Student: Which surface of the target, an aspartate kinase from Desulforhopalus singaporensis, does this 76-residue minibinder cover?

Target: MDITEKTHIGGIKFSQELVQFSVRRTDLSDPPAEKILTRLAEKNINIPFLCSDSVTDKTTTHFCVDHSDAGQVDQIITLLPYSAKNITTIRGIGLLTLFPHRNSLGLLGRIINTLARHDLAVYTCVTSISALAFTTDFNQLDCIVEKLLDVIELPQNHAPFRQEFQLKQPPR

Starting binder: HSFFNFKKYPFRDKDGRNLDIYVSDEGTLYIFLRDDSDPDSPPQFFKVPLEDEDPEEVVREFAREVFGGDDDFEEL

A model of the two together, with the target as the first chain:
């Protein structure tokens, strides 16, 4: 008999459909990802997710844009001297944000275990004191929330997960 | 060749999943989860800043939660 306490959280937020770009810098002759990000800022393109690692002697920067802006990112990348093998693009991305009252590694670990048991994708995750945000497949967002109810508890009066999506509408 | 000093906490489960946790001097965790049985899959990456927690105790609790129990993994 497992007694598992659920973590009460303040809410969940879905993104609209995004595209995730990952920019790997293999040596010093490669331009840094900041050259792309600066041009995106000049064009007022929103970046709802940004995360970098520099654990090895190479740096990878992951960022997302709205799917309607992905063509502009492609154009910017084409005008810069990036090797194609150092750019990865994942389309059909959803960003799921949880708002725990108190974030913890324990909660993150239970989320990872739960999603892995159901073969649900997680690509990149960033946490802060009050938020846990990760990228996944956009079409999996509703299924992910359903499975996460094993480990989290939502407020009874929370708003709909997103305006353009009705839980009772399309078959999935 | 990193600009930061990192302490590494490596874990492995019995099924060939590898959890590598790097802790920066500022207490940020850089977490990579890889599956040796599927080397073509991209690793999962998690970036987690810590506040005032002891990284060594917190990373072991995290590994236990990820793998589902104390007997399901070993620290390398």
């Amino acid at each position: 008999m497992d007694i598992t306490e659920k973590t009460h959280i303040g809410g969940i937020k879905f993104s609209q459909e995004l595209v995730q770009f990952s920019v790997r810098r293999t040596d010093l002759s490669d331009p840094p990802a900041e050259k792309i990000l600066t041009r995106l800022a000049e064009k007022n393109i929103n970046i709802p997710f940004l995360c970098s690692d520099s654990v090895t002697d190479k740096t990878t920067t992951h960022f997302c844009v709205d799917h309607s802006d992905a063509g502009q990112v492609d154009q910017i990348i084409t005008l810069l001297p990036y090797s194609a093998k150092n750019i990865t693009t994942i389309r059909g991305i959803g960003l799921l944000t949880l708002f725990p009252h108190r974030n913890s590694l324990g909660l993150l670990g239970r989320i990872i275990n739960t999603l892995a048991r159901h073969d649900l994708a997680v690509y990149t995750c960033v946490t802060s004191i009050s938020a846990l945000a990760f990228t996944t497949d956009f079409n999996q967002l509703d299924c992910i929330v359903e499975k996460l109810l094993d480990v989290i508890e939502l407020p009874q009066n929370h708003a709909p997960f997103r305006q353009e999506f009705q839980l009772k509408q399309p078959p999935r | 060749h990193s600009f930061f000093n990192f302490k590494k906490y490596p874990f492995r489960d019995k099924d060939g999943r590898n959890l590598d946790i790097y802790v920066s001097d500022e207490g940020t965790l850089y977490i990579f989860l890889r599956d040796d049985s599927d080397p073509d899959s991209p690793p999962q990456f998690f970036k987690v800043p810590l506040e005032d927690e002891d990284p060594e105790e917190v990373v072991r609790e995290f590994a236990r939660e990820v793998f589902g129990g104390d007997d399901d993994f070993e620290e390398l």

Tutor: It covers the target's strand around Cys125, the neighboring helix around Leu105 to Asn113, and the stretch from Cys51 to Asp57. The binder's fourth strand pairs with the Cys125 strand, while its helix lies against the target's helix. All structures here are models, and every binding outcome is a prediction drawn from them.

Student: What does changing the binder by p.Pro43Ala + p.Gln44Asn + p.Lys47Arg + p.Val48Ile do?

Tutor: It is computed to be highly unfavorable. In the starting design, our reference, binder Gln44 and Lys47 hydrogen-bond to target backbone, and Val48 rests against target Leu105 and Thr127. The variant cannot be placed reliably, so the responsible change is unclear.

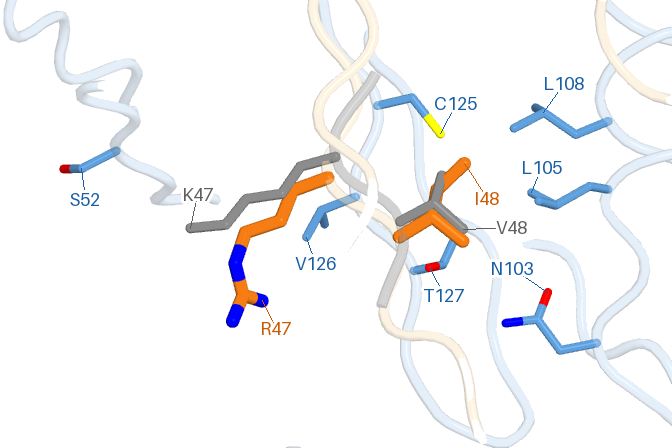
Binder p.Lys47Arg and p.Val48Ile near target Ser52, Leu105 and Thr127, with old side chains gray, new ones orange and target residues blue. These views use one predicted model apiece and draw its polar contacts as dashes; the discussion ignores those that don't recur across predictions.

Student: And p.Leu29Ile + p.Val48Leu + p.Phe67Leu?

Tutor: A large predicted loss, again without a trustworthy placement. Binder Leu29 and Val48 both meet target Leu105 in the reference, while Phe67 only grazes target Asn113. All three stay hydrophobic, so shape may matter here.

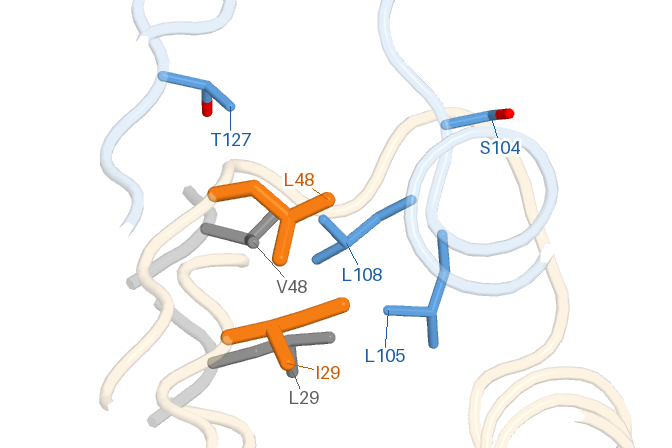
Binder p.Val48Leu and p.Leu29Ile near target Leu105 and Thr127.

Student: How about p.Pro43Glu + p.Gln44Asn + p.Lys47Glu + p.Glu65Met?

Tutor: The calculation strongly disfavors it. Binder Glu47 keeps the strand pairing but lacks the lysine's hydrogen bond to the backbone of target Ser52. Met65 touches target Arg110 without the former salt bridge, and binder Tyr30 leaves target Asp53. This step cannot separate those effects.

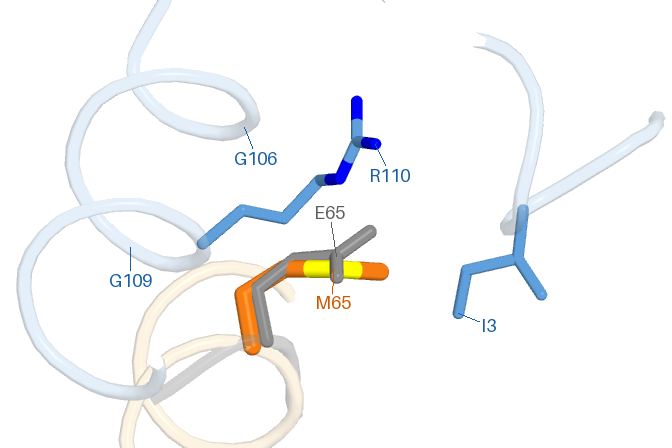
Binder p.Glu65Met with target Ile3, Gly109 and Arg110.

Student: What follows from p.Tyr30Phe + p.Pro43Ile + p.Val58Ala + p.Asp72Phe?

Tutor: It is a poorer predicted binder. Binder Phe30 keeps the tyrosine's contacts with target Asp53 and Val55, and positions 43 and 72 contribute little direct contact either way. The visible loss is at binder Ala58, which hardly reaches target Leu105.

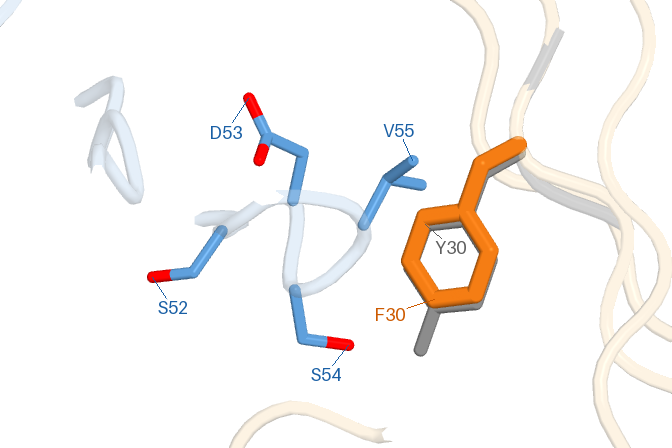
Binder p.Tyr30Phe beside target Asp53 and Val55.

Student: What about p.Val58Ala alone?

Tutor: That is also predicted to weaken binding, despite a new salt bridge between binder Asp52 and target Arg102. Valine's two extra methyl groups probably supply useful hydrophobic cover for target Leu105.

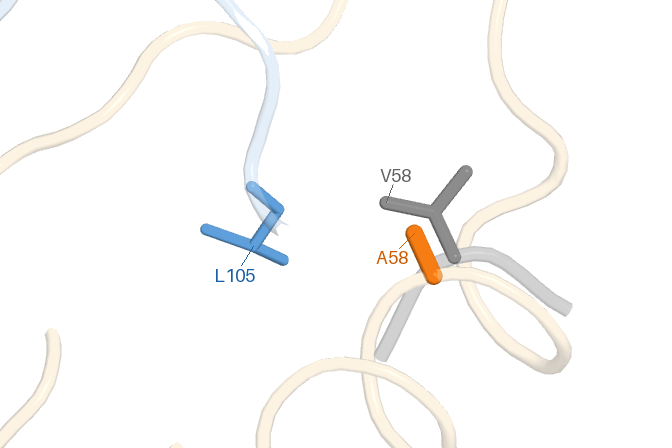
Binder p.Val58Ala opposite target Leu105.

Student: How does p.Glu51Tyr fare?

Tutor: It is a predicted gain and becomes the reference. The binder's glutamate simply lies against target Ile129, whereas tyrosine contacts both Ser128 and Ile129 and hydrogen-bonds to the latter's backbone. A ring with a polar tip plausibly suits this loop, outweighing the contacts that binder Val48 and Pro49 lose.

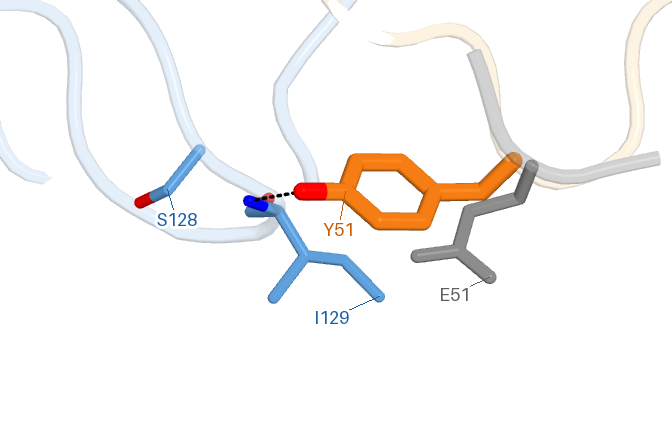
Binder p.Glu51Tyr with target Ser128 and Ile129.

Student: And p.Leu29Val + p.Val58Tyr + p.Val66Leu?

Tutor: This design is a much poorer predicted binder. The shorter binder Val29 nearly loses target Leu105, though Tyr58 still reaches it. Binder Leu66 keeps target Ile112 but drops the backbone hydrogen bond to Asn113, and binder Phe62 loses Ile112. Together these suggest a worse fit against the target's helix.

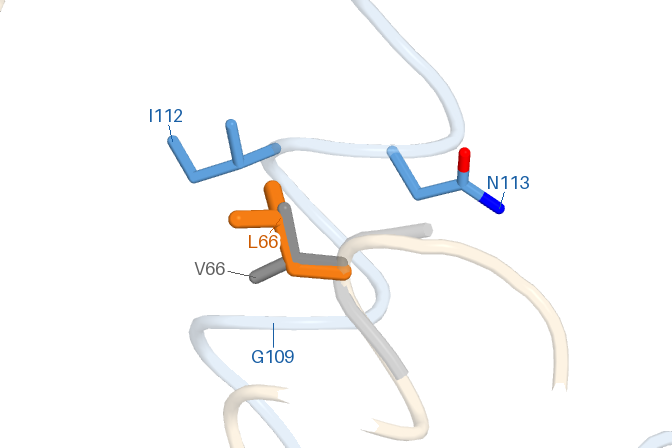
Binder p.Val66Leu near target Ile112 and Asn113.

Student: What happens with p.Glu65Gln?

Tutor: Predicted binding is essentially unchanged, so the reference stays. Binder Gln65 remains against target Gly109 but gives up the salt bridge to Arg110. That charge pair appears dispensable, so its loss alone is unlikely to explain the earlier result with Met65.

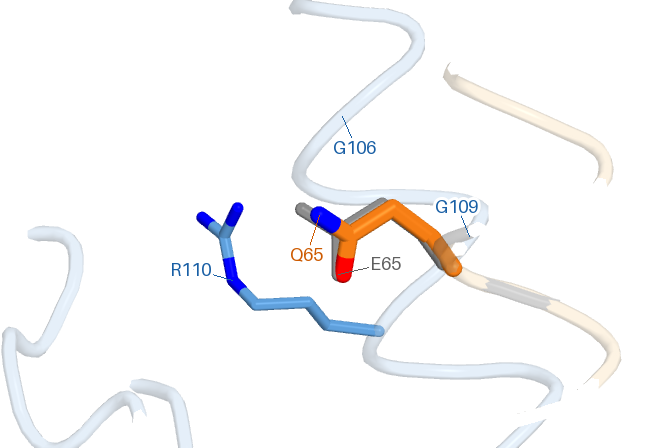
Binder p.Glu65Gln near target Gly109 and Arg110.

Student: What of p.Tyr30Phe + p.Pro43Thr + p.Phe46Met?

Tutor: The calculation favors it, and all three enter the reference. Binder Met46 keeps the phenylalanine's contacts with target Leu108, Ile112 and Cys125, though not Val122, and its flexible chain may settle well into that hydrophobic patch. Binder Phe30 holds its contacts, Pro42 gains target Tyr123, and Phe45 gains target Ser52. No single change can claim the credit.

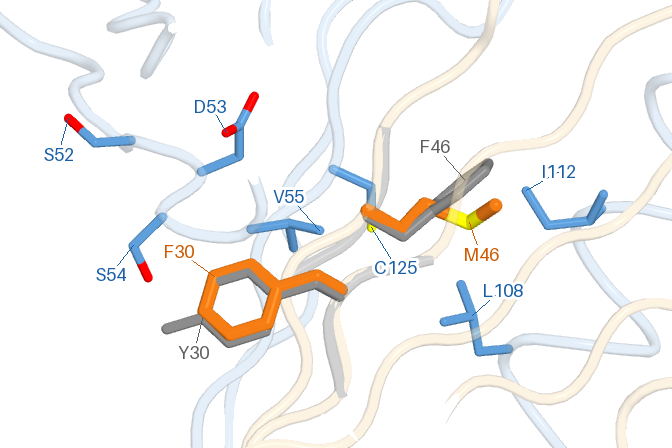
Binder p.Phe46Met and p.Tyr30Phe with target Asp53, Val55, Leu108, Ile112 and Cys125.

Student: And p.Pro49Gln?

Tutor: It is computed to be unfavorable. Binder Pro49 only brushes target Thr127, while Gln49 makes a backbone hydrogen bond to it; elsewhere, binder Gln44 slips off target Val122. The contacts offer no clear explanation, but proline's rigidity may help shape the end of the strand.

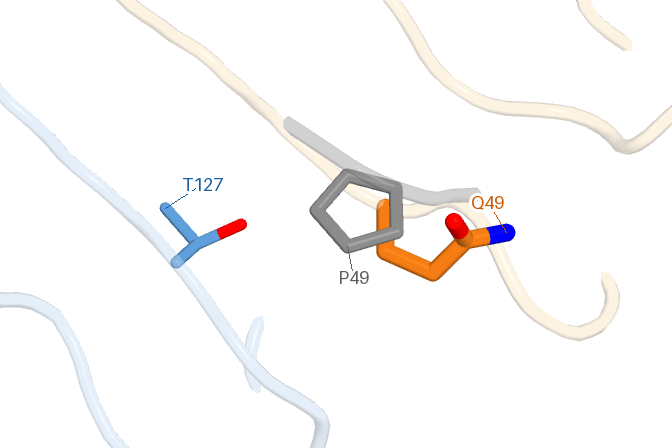
Binder p.Pro49Gln beside target Thr127.

Student: How about p.Tyr22Leu + p.Pro42Met + p.Val66Gln + p.Phe67Ser?

Tutor: The predicted loss is large, and the binder's placement becomes uncertain. In the reference, binder Tyr22, Pro42 and Val66 meet target Val55, Tyr123 and Ile112, respectively. Making two hydrophobic residues of the binder's helix polar may be costly, but the other changes could contribute.

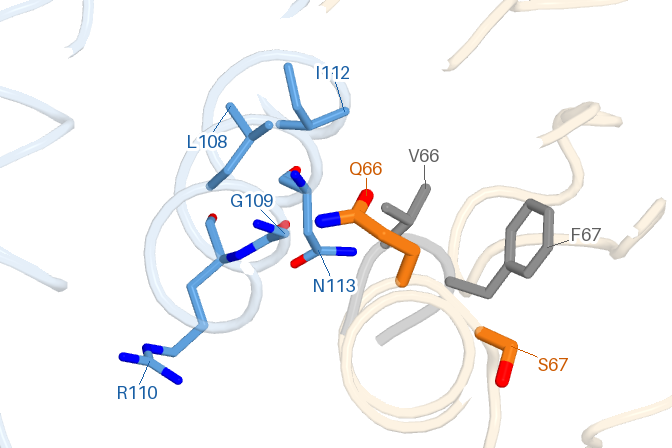
Binder p.Val66Gln and p.Phe67Ser near target Ile112 and Asn113, with the variant overlaid on the reference pose.

Student: What does p.Val23Ala do?

Tutor: The calculation is about neutral, and the reference stands. Neither residue makes lasting contact with the target, and the binder seems to tolerate the smaller side chain.

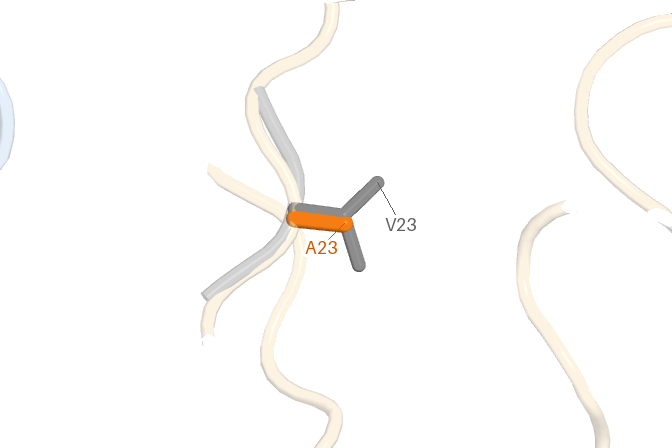
Binder p.Val23Ala, with no target residue close enough to draw.

Student: And p.Phe67Thr?

Tutor: It is predicted to weaken binding greatly. Both residues merely skim target Asn113, yet binder Val66 loses its hydrogen bond to Asn113 and binder Tyr51 loses target Ser128. The ring may support the binder's own core and position its helix. That would also fit the predicted losses in the combinations containing Leu67 or Ser67.

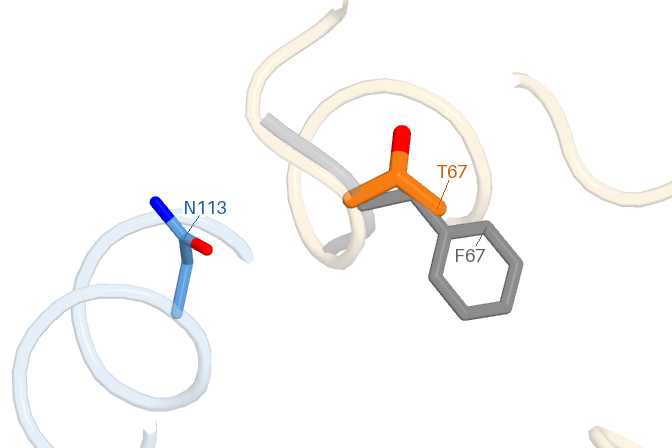
Binder p.Phe67Thr near target Asn113.

Student: What about p.Gln44Leu + p.Phe45Met + p.Glu53Gln + p.Glu65Ser?

Tutor: That set is heavily disfavored by the calculation. Binder Phe45 spans target Cys51, Ser52, Asp53 and His62; Met45 keeps only His62 of these and loses the backbone pairing with Tyr123. Binder Leu44 adds contacts, but Lys47 loses its bond to target Ser52, and Ser65 loses target Arg110. The missing ring is a plausible cause, though it is not isolated.

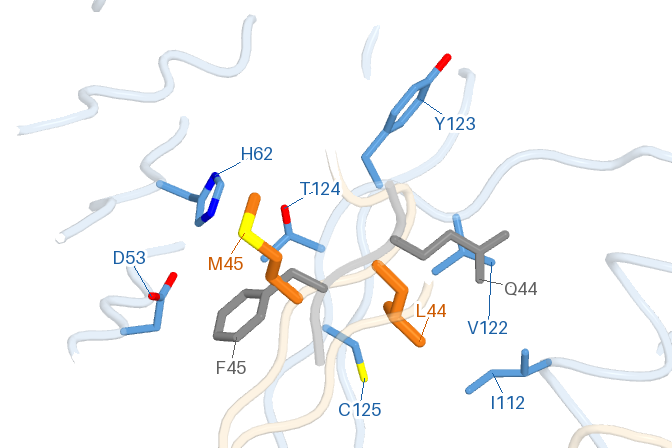
Binder p.Phe45Met and p.Gln44Leu with target Asp53, His62, Val122 and Cys125.

Student: How does p.Pro10Glu + p.Asp13Ser + p.Ser41Lys + p.Gln44Ser fare?

Tutor: It is a better predicted binder, and the new reference carries all four. Binder Ser44 hydrogen-bonds to the backbone of target Val122, where the previous reference's glutamine only makes contact. A short polar side chain may suit this strand edge. The other three make no persistent target contact but could act indirectly, so the credit is shared.

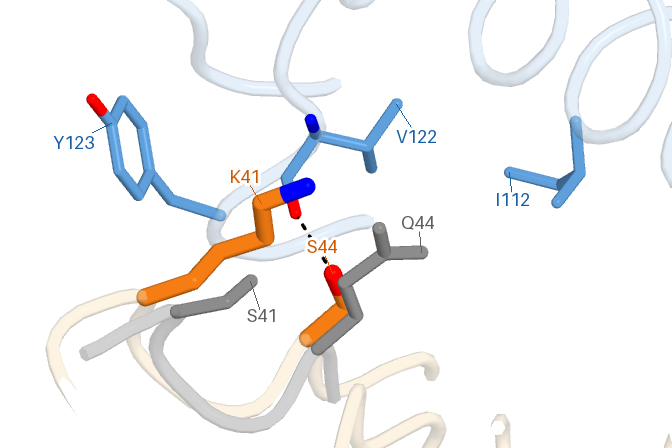
Binder p.Gln44Ser and p.Ser41Lys near target Val122 and Tyr123.

Student: And p.Phe32Val?

Tutor: Predicted binding hardly moves, and the change is not kept. Binder Val32 loses the ring's contacts with target Asp53 and Val55, perhaps cheaply because binder Phe30 also covers both.

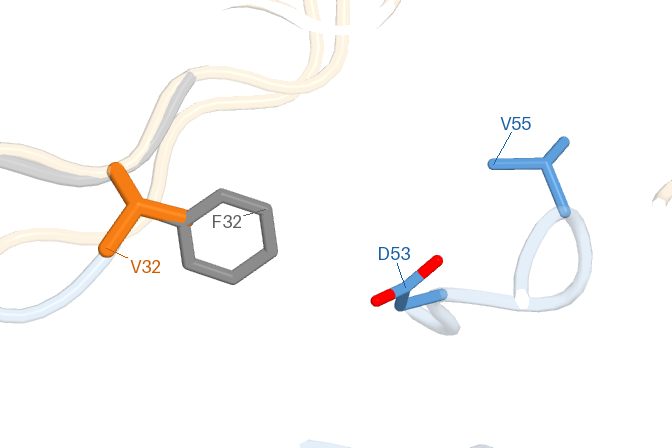
Binder p.Phe32Val near target Asp53 and Val55.

Student: Which design is best overall?

Tutor: The current reference, a far better predicted binder than the start, with a confidently modeled interface. It carries p.Pro10Glu + p.Asp13Ser + p.Tyr30Phe + p.Ser41Lys + p.Pro43Thr + p.Gln44Ser + p.Phe46Met + p.Glu51Tyr.

Final binder: HSFFNFKKYEFRSKDGRNLDIYVSDEGTLFIFLRDDSDPDKPTSFMKVPLYDEDPEEVVREFAREVFGGDDDFEEL

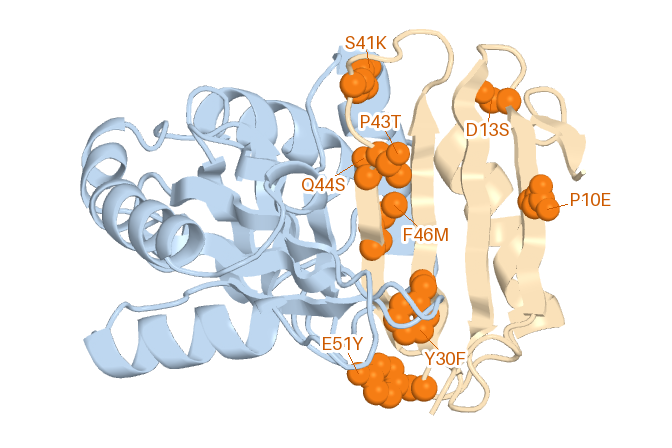
The whole final complex, with the target pale blue, the binder pale orange and side chains that differ from the start as orange spheres.

Student: So what does this target want from a binder?

Tutor: The predictions favor a strand paired with target Tyr123, Cys125 and Thr127. Along it, the best design has a small hydrogen-bonding residue at binder position 44, an aromatic ring at 45, a flexible hydrophobic chain at 46 and lysine at 47, though these were only varied in combinations.

Against the target's Leu105 to Ile112 surface, they favor hydrophobic cover from binder Leu29, Val58, Phe62 and Val66. Single changes support tyrosine at 51, reaching target Ile129, and argue against shrinking Val58, swapping Pro49 for glutamine or removing the Phe67 ring, even though the last two residues scarcely meet the target. The binder's charge at 65 and ring at 32 each appear optional.